A phenylalanine juts from a helix of the target, a response regulator receiver protein from Sporomusaceae, close to a cluster of aspartates and a lysine. This surface faces a 74-residue helical minibinder. All structures and effects on binding described here come from computer modelling, not from measurement.

Target sequence: MAKVRILVVDDSPFIHKAVARFFENDEKFEIVGSAYNGKEGSAMYFELKPDVVIMDIVMPIMDGLAAAQEILSKDSQARIIIQSGMQDDELVKKARQMGIKEFILKPVKEGELKKIISALVYNR

Starting binder: MSEEEKLKEIVFNFVERNLSPESAKIIKEIVEKVLEKDWRERMKEAAKKVPDDEYLPLDEIYNMLKYAQRKLSQ

Backbone model:
Amino acid sequence: MAKVRILVVDDSPFIHKAVARFFENDEKFEIVGSAYNGKEGSAMYFELKPDVVIMDIVMPIMDGLAAAQEILSKDSQARIIIQSGMQDDELVKKARQMGIKEFILKPVKEGELKKIISALVYNR
Amino acid sequence: MSEEEKLKEIVFNFVERNLSPESAKIIKEIVEKVLEKDWRERMKEAAKKVPDDEYLPLDEIYNMLKYAQRKLSQ
């Protein structure tokens, strides 16, 4: 049984291991890559072809909106979850206008993350 | 008090409440040297020195600094 393959795109040095620990012994999910800005994340998406991307919205070099737009322009089937803080309302509004439907508020919780990933992959 | 100083105080209080004393010392030193352009690299180096079971509150601190930097540049 193939695991759901997850790419995490976030400039934080802390979130990648924290999220990896959520999935460390999980039979359903695996982290296949970690990117630290939107440009790197977009490139890794096409290199790794993950089932789901978890994308932070505020990042240096290329933000999460620009990265999501780049990915979706080349793969309209991409499954993208945007991570945001409460103070990111304007960016979240723009993401919704682009057609992105899946959002998680920080701080990230293991149960919520697994639930939304499952919904994206299996209830498409 | 300046907006930067208010944000530093909020971050220091969160650090004291949520991190071990050793991790708190490392992070406070980064925050105290202000939101310098290399603070992200310093946080990346700090990640190597702090236990990863503290990474969720450390991510919250990282996002507080990221928000502060964005607000100060507006």

The phenylalanine is target Phe14, which initially touches binder Met43 and Ala47 in helix 3 and Tyr55, Leu58 and Tyr62 in helix 4. Each mutant is made from, and compared with, the template, meaning the best design so far.

What happens when A47L and N63L put leucines into helices 3 and 4? The pair is expected to reduce affinity. Binder Leu47 reaches target Pro13 as well as Phe14, but Leu63 cannot keep asparagine's hydrogen bond to target Lys106. Binder Arg70 also loses its salt bridge to target Asp88, so polar losses may outweigh the added packing.

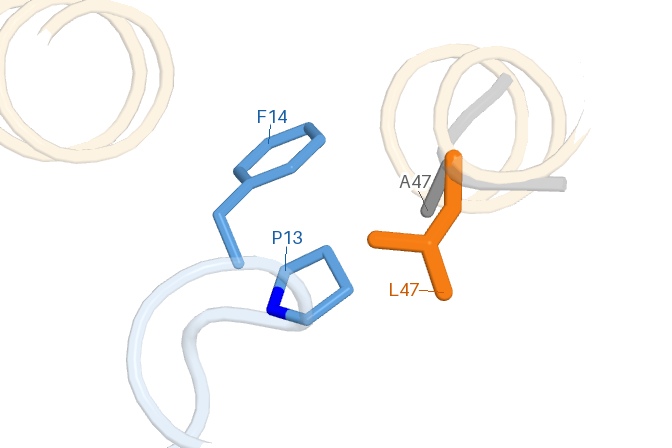
A47L beside target Pro13 and Phe14, with the old side chain gray, the new one orange and target residues blue. In every panel, a dashed line is a polar contact in that particular model; only those that persist from model to model count as bonds in the text.

How do L58Y and E60L, both in helix 4, fare? A large reduction in affinity is expected. In the template, Leu58 rests against target Phe14 and Glu60 against target Pro107. Tyrosine may be too bulky beside the phenylalanine, but the mutant cannot be placed reliably, so this is conjecture.

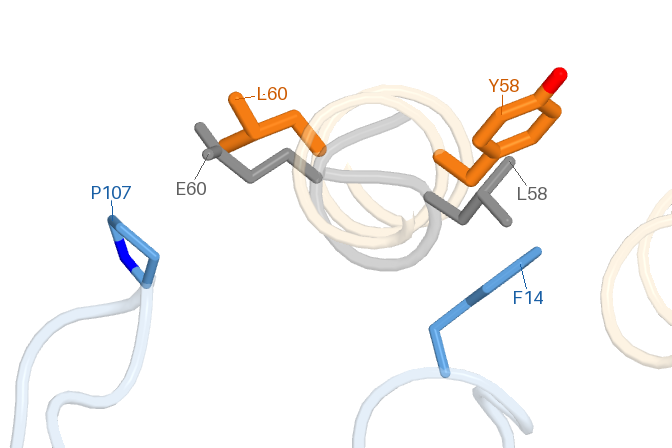
L58Y and E60L with target Phe14 and Pro107.

What about D52P, L56E and Y67F, spread along helix 4? They are expected to enhance affinity, and this mutant becomes the template. Binder Pro52 lies against target Arg21, replacing a salt bridge. Binder Glu56 keeps leucine's contact with target Phe22 but not Ala18, and Phe67 meets target Gln87 as tyrosine did. Binder Ala47 also gains target Pro13 and Lys17. Proline often suits the start of a helix and may steady this one, though no single mutation can be credited.

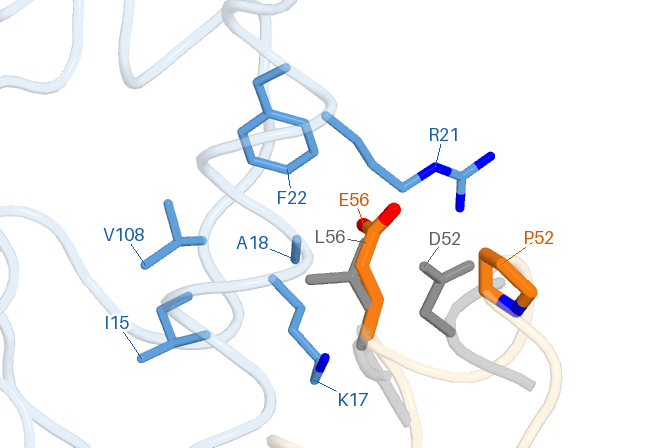
L56E and D52P with target Ala18, Arg21 and Phe22.

What follows from Y55W, K66Y and F67Q in the same helix? They are expected to reduce affinity sharply, and no dependable complex emerges. Template Lys66 forms salt bridges with target Asp11 and Asp56 and a hydrogen bond to the backbone of target Val58. Tyrosine cannot supply that charge, a plausible cause, although the contacts of binder Tyr55 and Phe67 are also at stake.

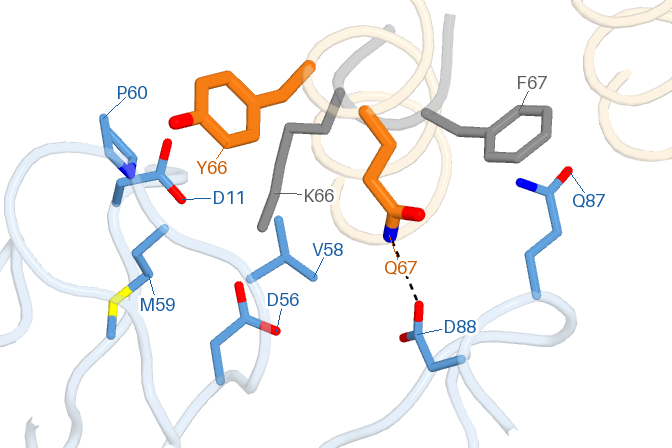
K66Y and F67Q with target Asp11, Asp56, Val58 and Gln87.

How does helix 4 respond to D53E, E60R and Y62R? Predicted affinity is greatly reduced, and the binder's position becomes uncertain. Template Asp53 only grazes target Arg21, whereas Tyr62 lies along target Asp11 through Phe14, hydrogen bonding to both the side chain and backbone of Asp11. A flexible arginine probably cannot reproduce that ring's fit, and Arg60 would bring positive charge near target Lys106.

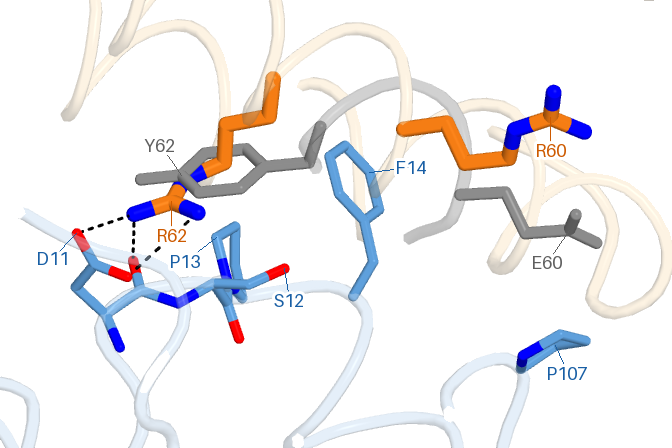
Y62R and E60R with target Asp11, Phe14 and Pro107.

What do Y55H and D59E do in helix 4? Together they are expected to reduce affinity substantially. Binder Tyr55 covers target Lys17, Ala18 and Arg21, while the smaller histidine hardly reaches the target. Binder Glu59 still touches target Phe14 and Ile15 but lacks aspartate's hydrogen bond to Ser12. With binder Ala47 and Pro52 also shedding contacts, the hold on this target helix appears to loosen.

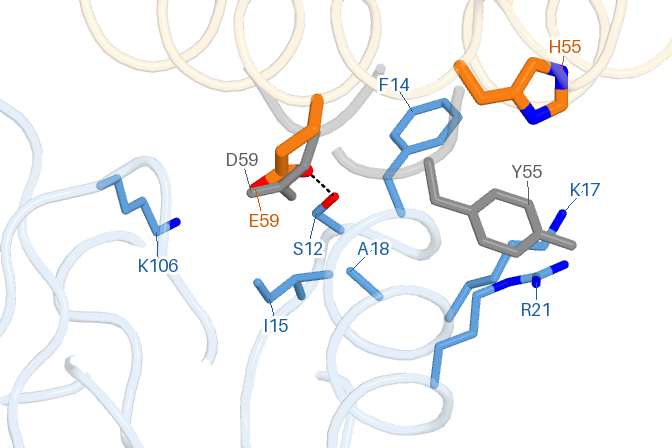
D59E and Y55H with target Ser12, Ile15, Lys17 and Arg21.

What if K44A in helix 3 joins N63D and F67L in helix 4? Reduced affinity is expected. Binder Asp63 trades a hydrogen bond to target Lys106 for a salt bridge, but sits near the like charge of target Asp56. Binder Leu67 retains little of phenylalanine's contact with target Gln87, which may contribute to the decline. Binder position 44 only brushes target Pro13 either way.

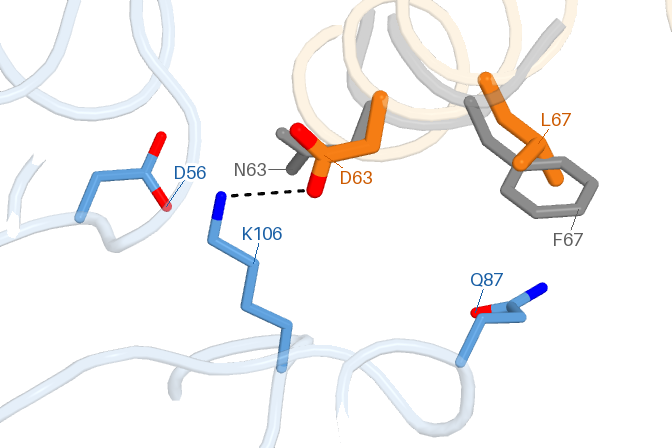
N63D and F67L with target Asp56, Gln87 and Lys106.

And if N63D is paired with E60V? This combination is expected to enhance affinity, and both mutations enter the template. Binder Val60 touches target Lys106 as well as Pro107, offering a compact nonpolar partner for the proline ring and lysine stem. Binder Asp63 stays against Lys106 despite nearby target Asp56 and Asp88, and binder Asp59 gains a salt bridge to that lysine. Since N63D appears in both a gain and a loss, the accompanying mutations seem to matter.

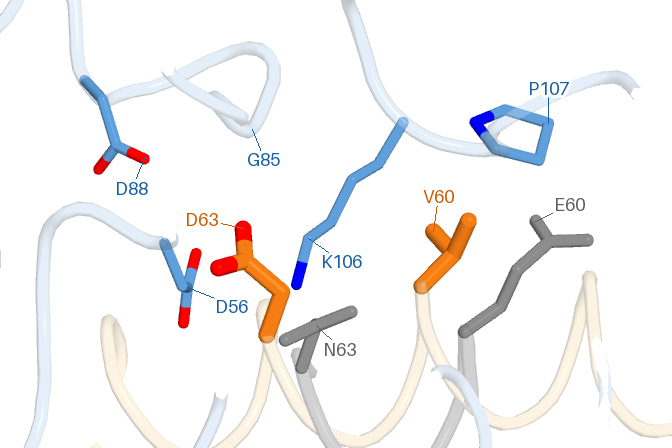
N63D and E60V with target Asp56, Asp88, Lys106 and Pro107.

What comes of replacing two helix 4 aspartates through D59F and D63K? Affinity is expected to fall steeply, with no trustworthy placement of the binder. Phenylalanine can make neither the hydrogen bond from binder Asp59 to target Ser12 nor its salt bridge to Lys106. Binder Lys63 might also repel that target lysine.

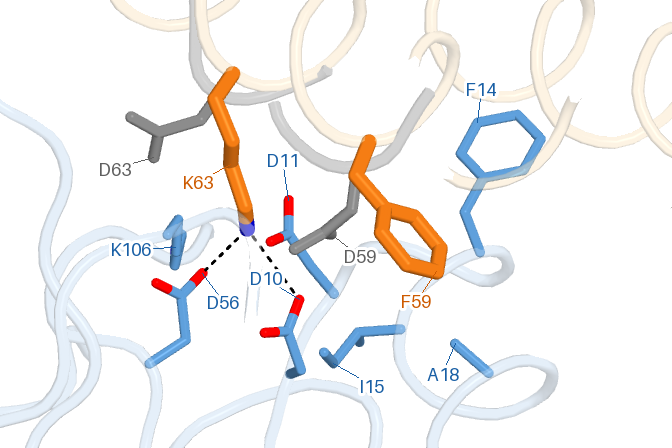
D59F and D63K with target Asp10, Ile15, Asp56 and Lys106.

Where do P52Y, V60I and R70E, spanning helix 4, lead? They are expected to reduce affinity markedly. Binder Tyr52 reaches target Lys17 as well as Arg21, but Ile60 loses valine's contacts with target Lys106 and Pro107, and Glu70 finds no stable partner. Binder Tyr55 and Glu56 let go of target Arg21 and Phe22 respectively, suggesting that the helix sits less snugly.

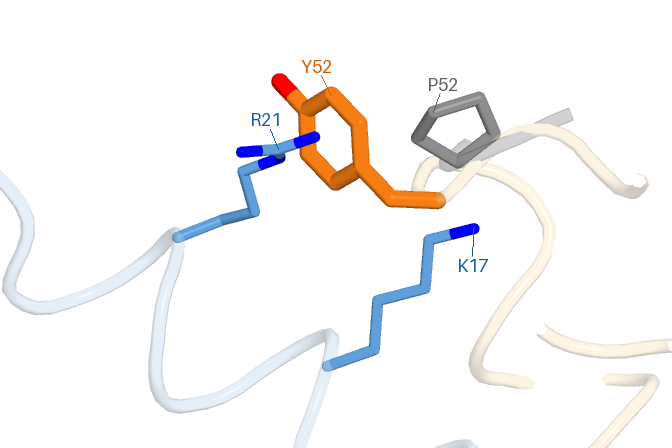
P52Y with target Lys17 and Arg21.

What is the effect of K33G in helix 2 with A47S and K48E in helix 3? Affinity is expected to stay about the same, so the template is retained. Binder position 33 remains off the interface, and Ser47 touches target Pro13, Phe14 and Lys17 just as alanine does. Binder Glu48 adds a salt bridge to Lys17 without evident net benefit, perhaps because water competes for surface charges.

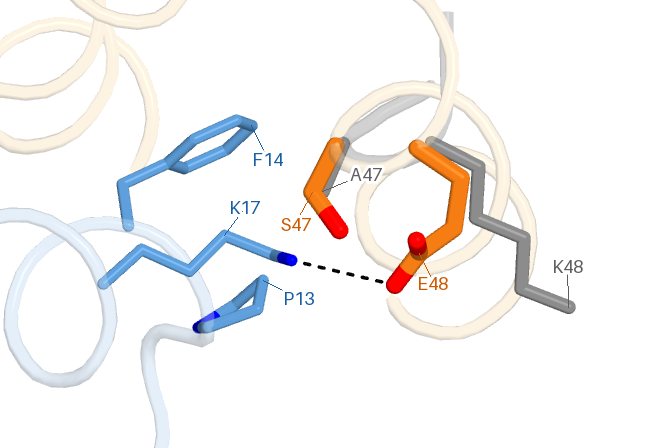
A47S and K48E with target Pro13, Phe14 and Lys17.

How do P52E, E56F and D63S in helix 4 compare? The prediction is for much reduced affinity. Binder Glu52 exchanges contact with target Arg21 for a salt bridge to Lys17, Phe56 spreads over target Ala18, Phe22 and Pro107, and Ser63 hydrogen bonds to target Lys106. These reasonable contacts do not explain the result, though packing lost by binder Ala47 and Tyr55 may play a part.

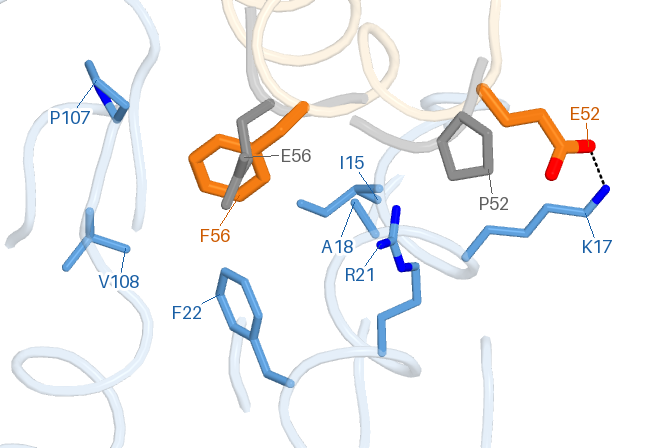
E56F and P52E with target Lys17, Arg21, Phe22 and Pro107.

What happens with A47Q in helix 3 and Y62T in helix 4? The two are expected to reduce affinity severely. The binder sits differently, and neither new residue keeps a stable target contact. Threonine is probably too short to replace tyrosine along target Asp11 through Phe14, while glutamine may not fit alanine's niche.

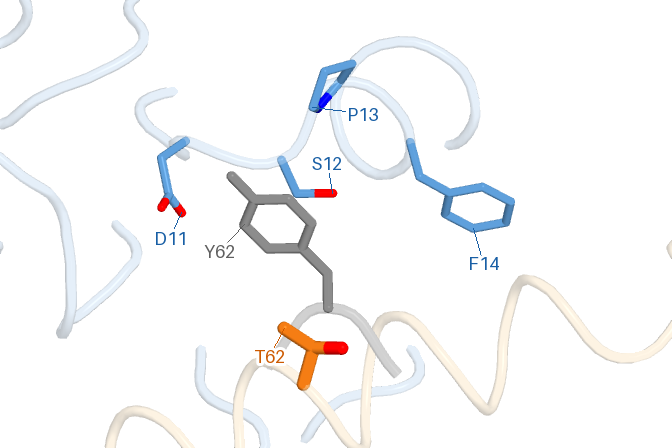
Y62T with target Asp11, Ser12, Pro13 and Phe14.

What about K37P in a loop, combined with A47S and L58A in helices 3 and 4? Enhanced affinity is expected, and all three are carried forward. Binder Ser47 preserves alanine's contacts, Ala58 still touches target Phe14, and binder Val50 now joins in against that ring. The smaller residue at 58 may let the ring settle more closely. Binder Pro37, like the lysine before it, has no lasting target contact but could stiffen its loop. The individual contributions remain unresolved.

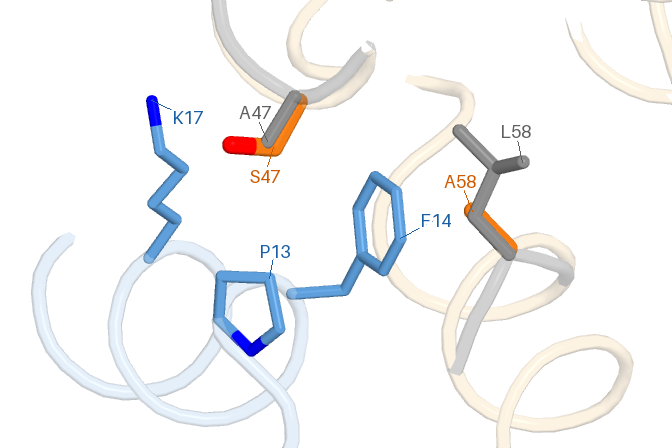
A47S and L58A with target Pro13, Phe14 and Lys17.

What do D59E, F67Y and R70A bring to helix 4? They are expected to reduce affinity considerably. Binder Glu59 keeps the bonds to target Ser12 and Lys106, and Tyr67 still meets target Gln87. Binder Ala70, however, gives up arginine's salt bridge to target Asp88 and its contact with Val58. That loss may matter, as may the longer acid at 59, which also featured in an earlier large decline.

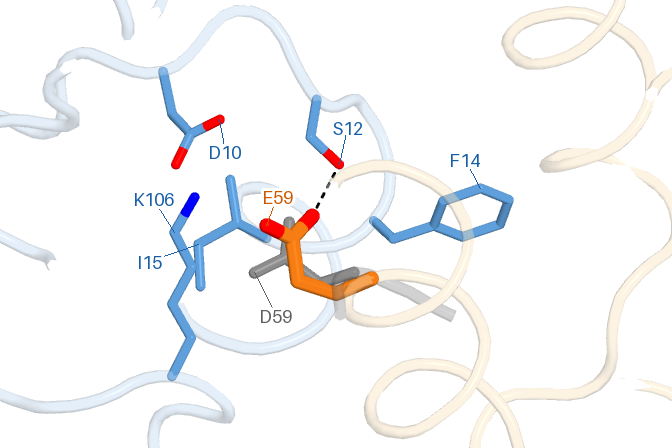
D59E with target Asp10, Ser12, Ile15 and Lys106.

How does helix 3 take R40Y and K44R? This mutant is expected to have reduced affinity. Binder Arg44 makes fuller contact with target Pro13 than lysine does, but Tyr40 loses the salt bridge to target Asp11 and forms nothing lasting in its place. The charge pair is probably worth more than the extra packing.

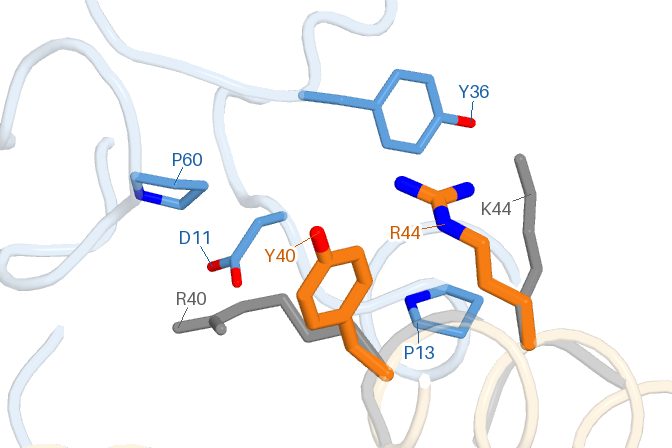
K44R and R40Y with target Asp11 and Pro13.

What results from R40K in helix 3 with E56K and Y62R in helix 4? A major reduction in affinity is expected, and the complex cannot be modelled with confidence. Template Arg40 and Tyr62 both engage target Asp11, so two of its partners change at once, while Glu56 lies against target Phe22. Losing the tyrosine is again a likely cause, though not an isolated one.

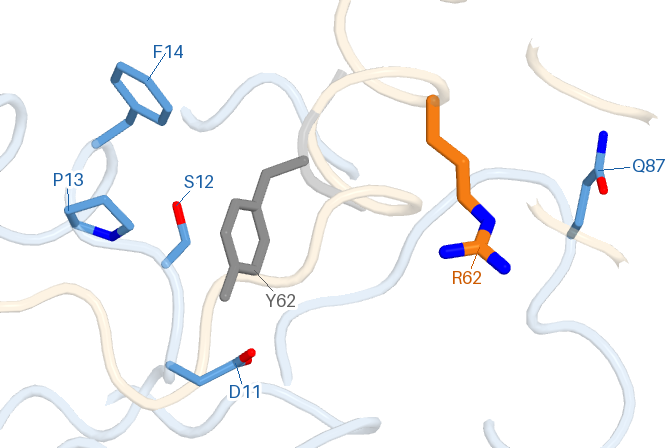
Y62R, overlaid on the template's pose, with target Asp11, Pro13 and Phe14.

And S47L in helix 3 with E56L and A58K in helix 4? These are expected to reduce affinity strongly, leaving the binding arrangement unclear. Template Ser47 and Ala58 both border target Phe14, where leucine could crowd the ring and lysine could bury a charge. Binder Leu56 seems less suspect, since it lies against target Ala18 and Phe22 in the starting design.

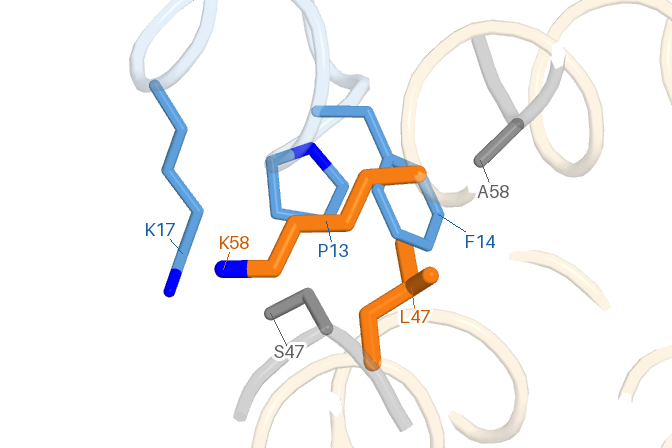
S47L and A58K, overlaid on the template's pose, with target Pro13, Phe14 and Lys17.

The best design overall carries K37P, A47S, D52P, L56E, L58A, E60V, N63D and Y67F. Its interface is modelled with confidence, and its predicted affinity is far above that of the starting binder.

Final binder: MSEEEKLKEIVFNFVERNLSPESAKIIKEIVEKVLEPDWRERMKEASKKVPPDEYEPADVIYDMLKFAQRKLSQ

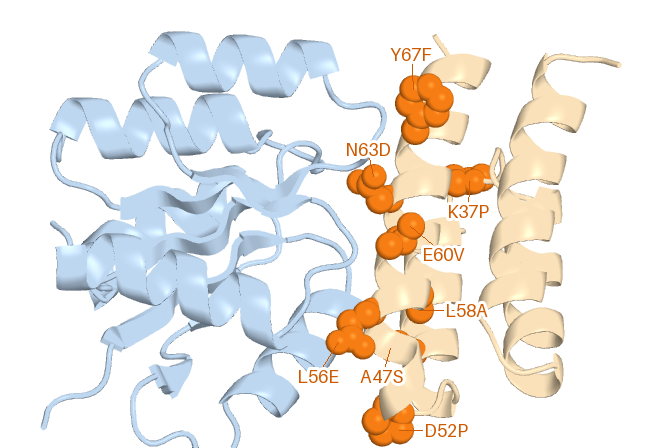
The final complex, with the target pale blue, the binder pale orange and side chains that differ from the start as orange spheres.

What, then, does this target want from a binder? The predictions favor a pocket for target Phe14 built from binder Met43, Val50 and Tyr62, with small residues at 47 and 58. Along the same target helix, they favor binder Pro52 against Arg21 and Tyr55 across Lys17, Ala18 and Arg21. Compact binder Val60 suits target Pro107, and an aromatic ring at 67 suits target Gln87.

Among polar contacts, they favor binder Arg40, Lys66 and Arg70 facing target Asp11, Asp56 and Asp88, with binder Tyr62 hydrogen bonding to Asp11 and the short binder Asp59 linking target Ser12 and Lys106. They disfavor bulky replacements at binder positions 47 and 58, substitutions of Tyr55, Asp59 or Tyr62, and removal of the positive charges facing the aspartates. Because the mutations come in groups, each preference is an inference, but a new contact often fails to raise predicted affinity when established ones are lost alongside it.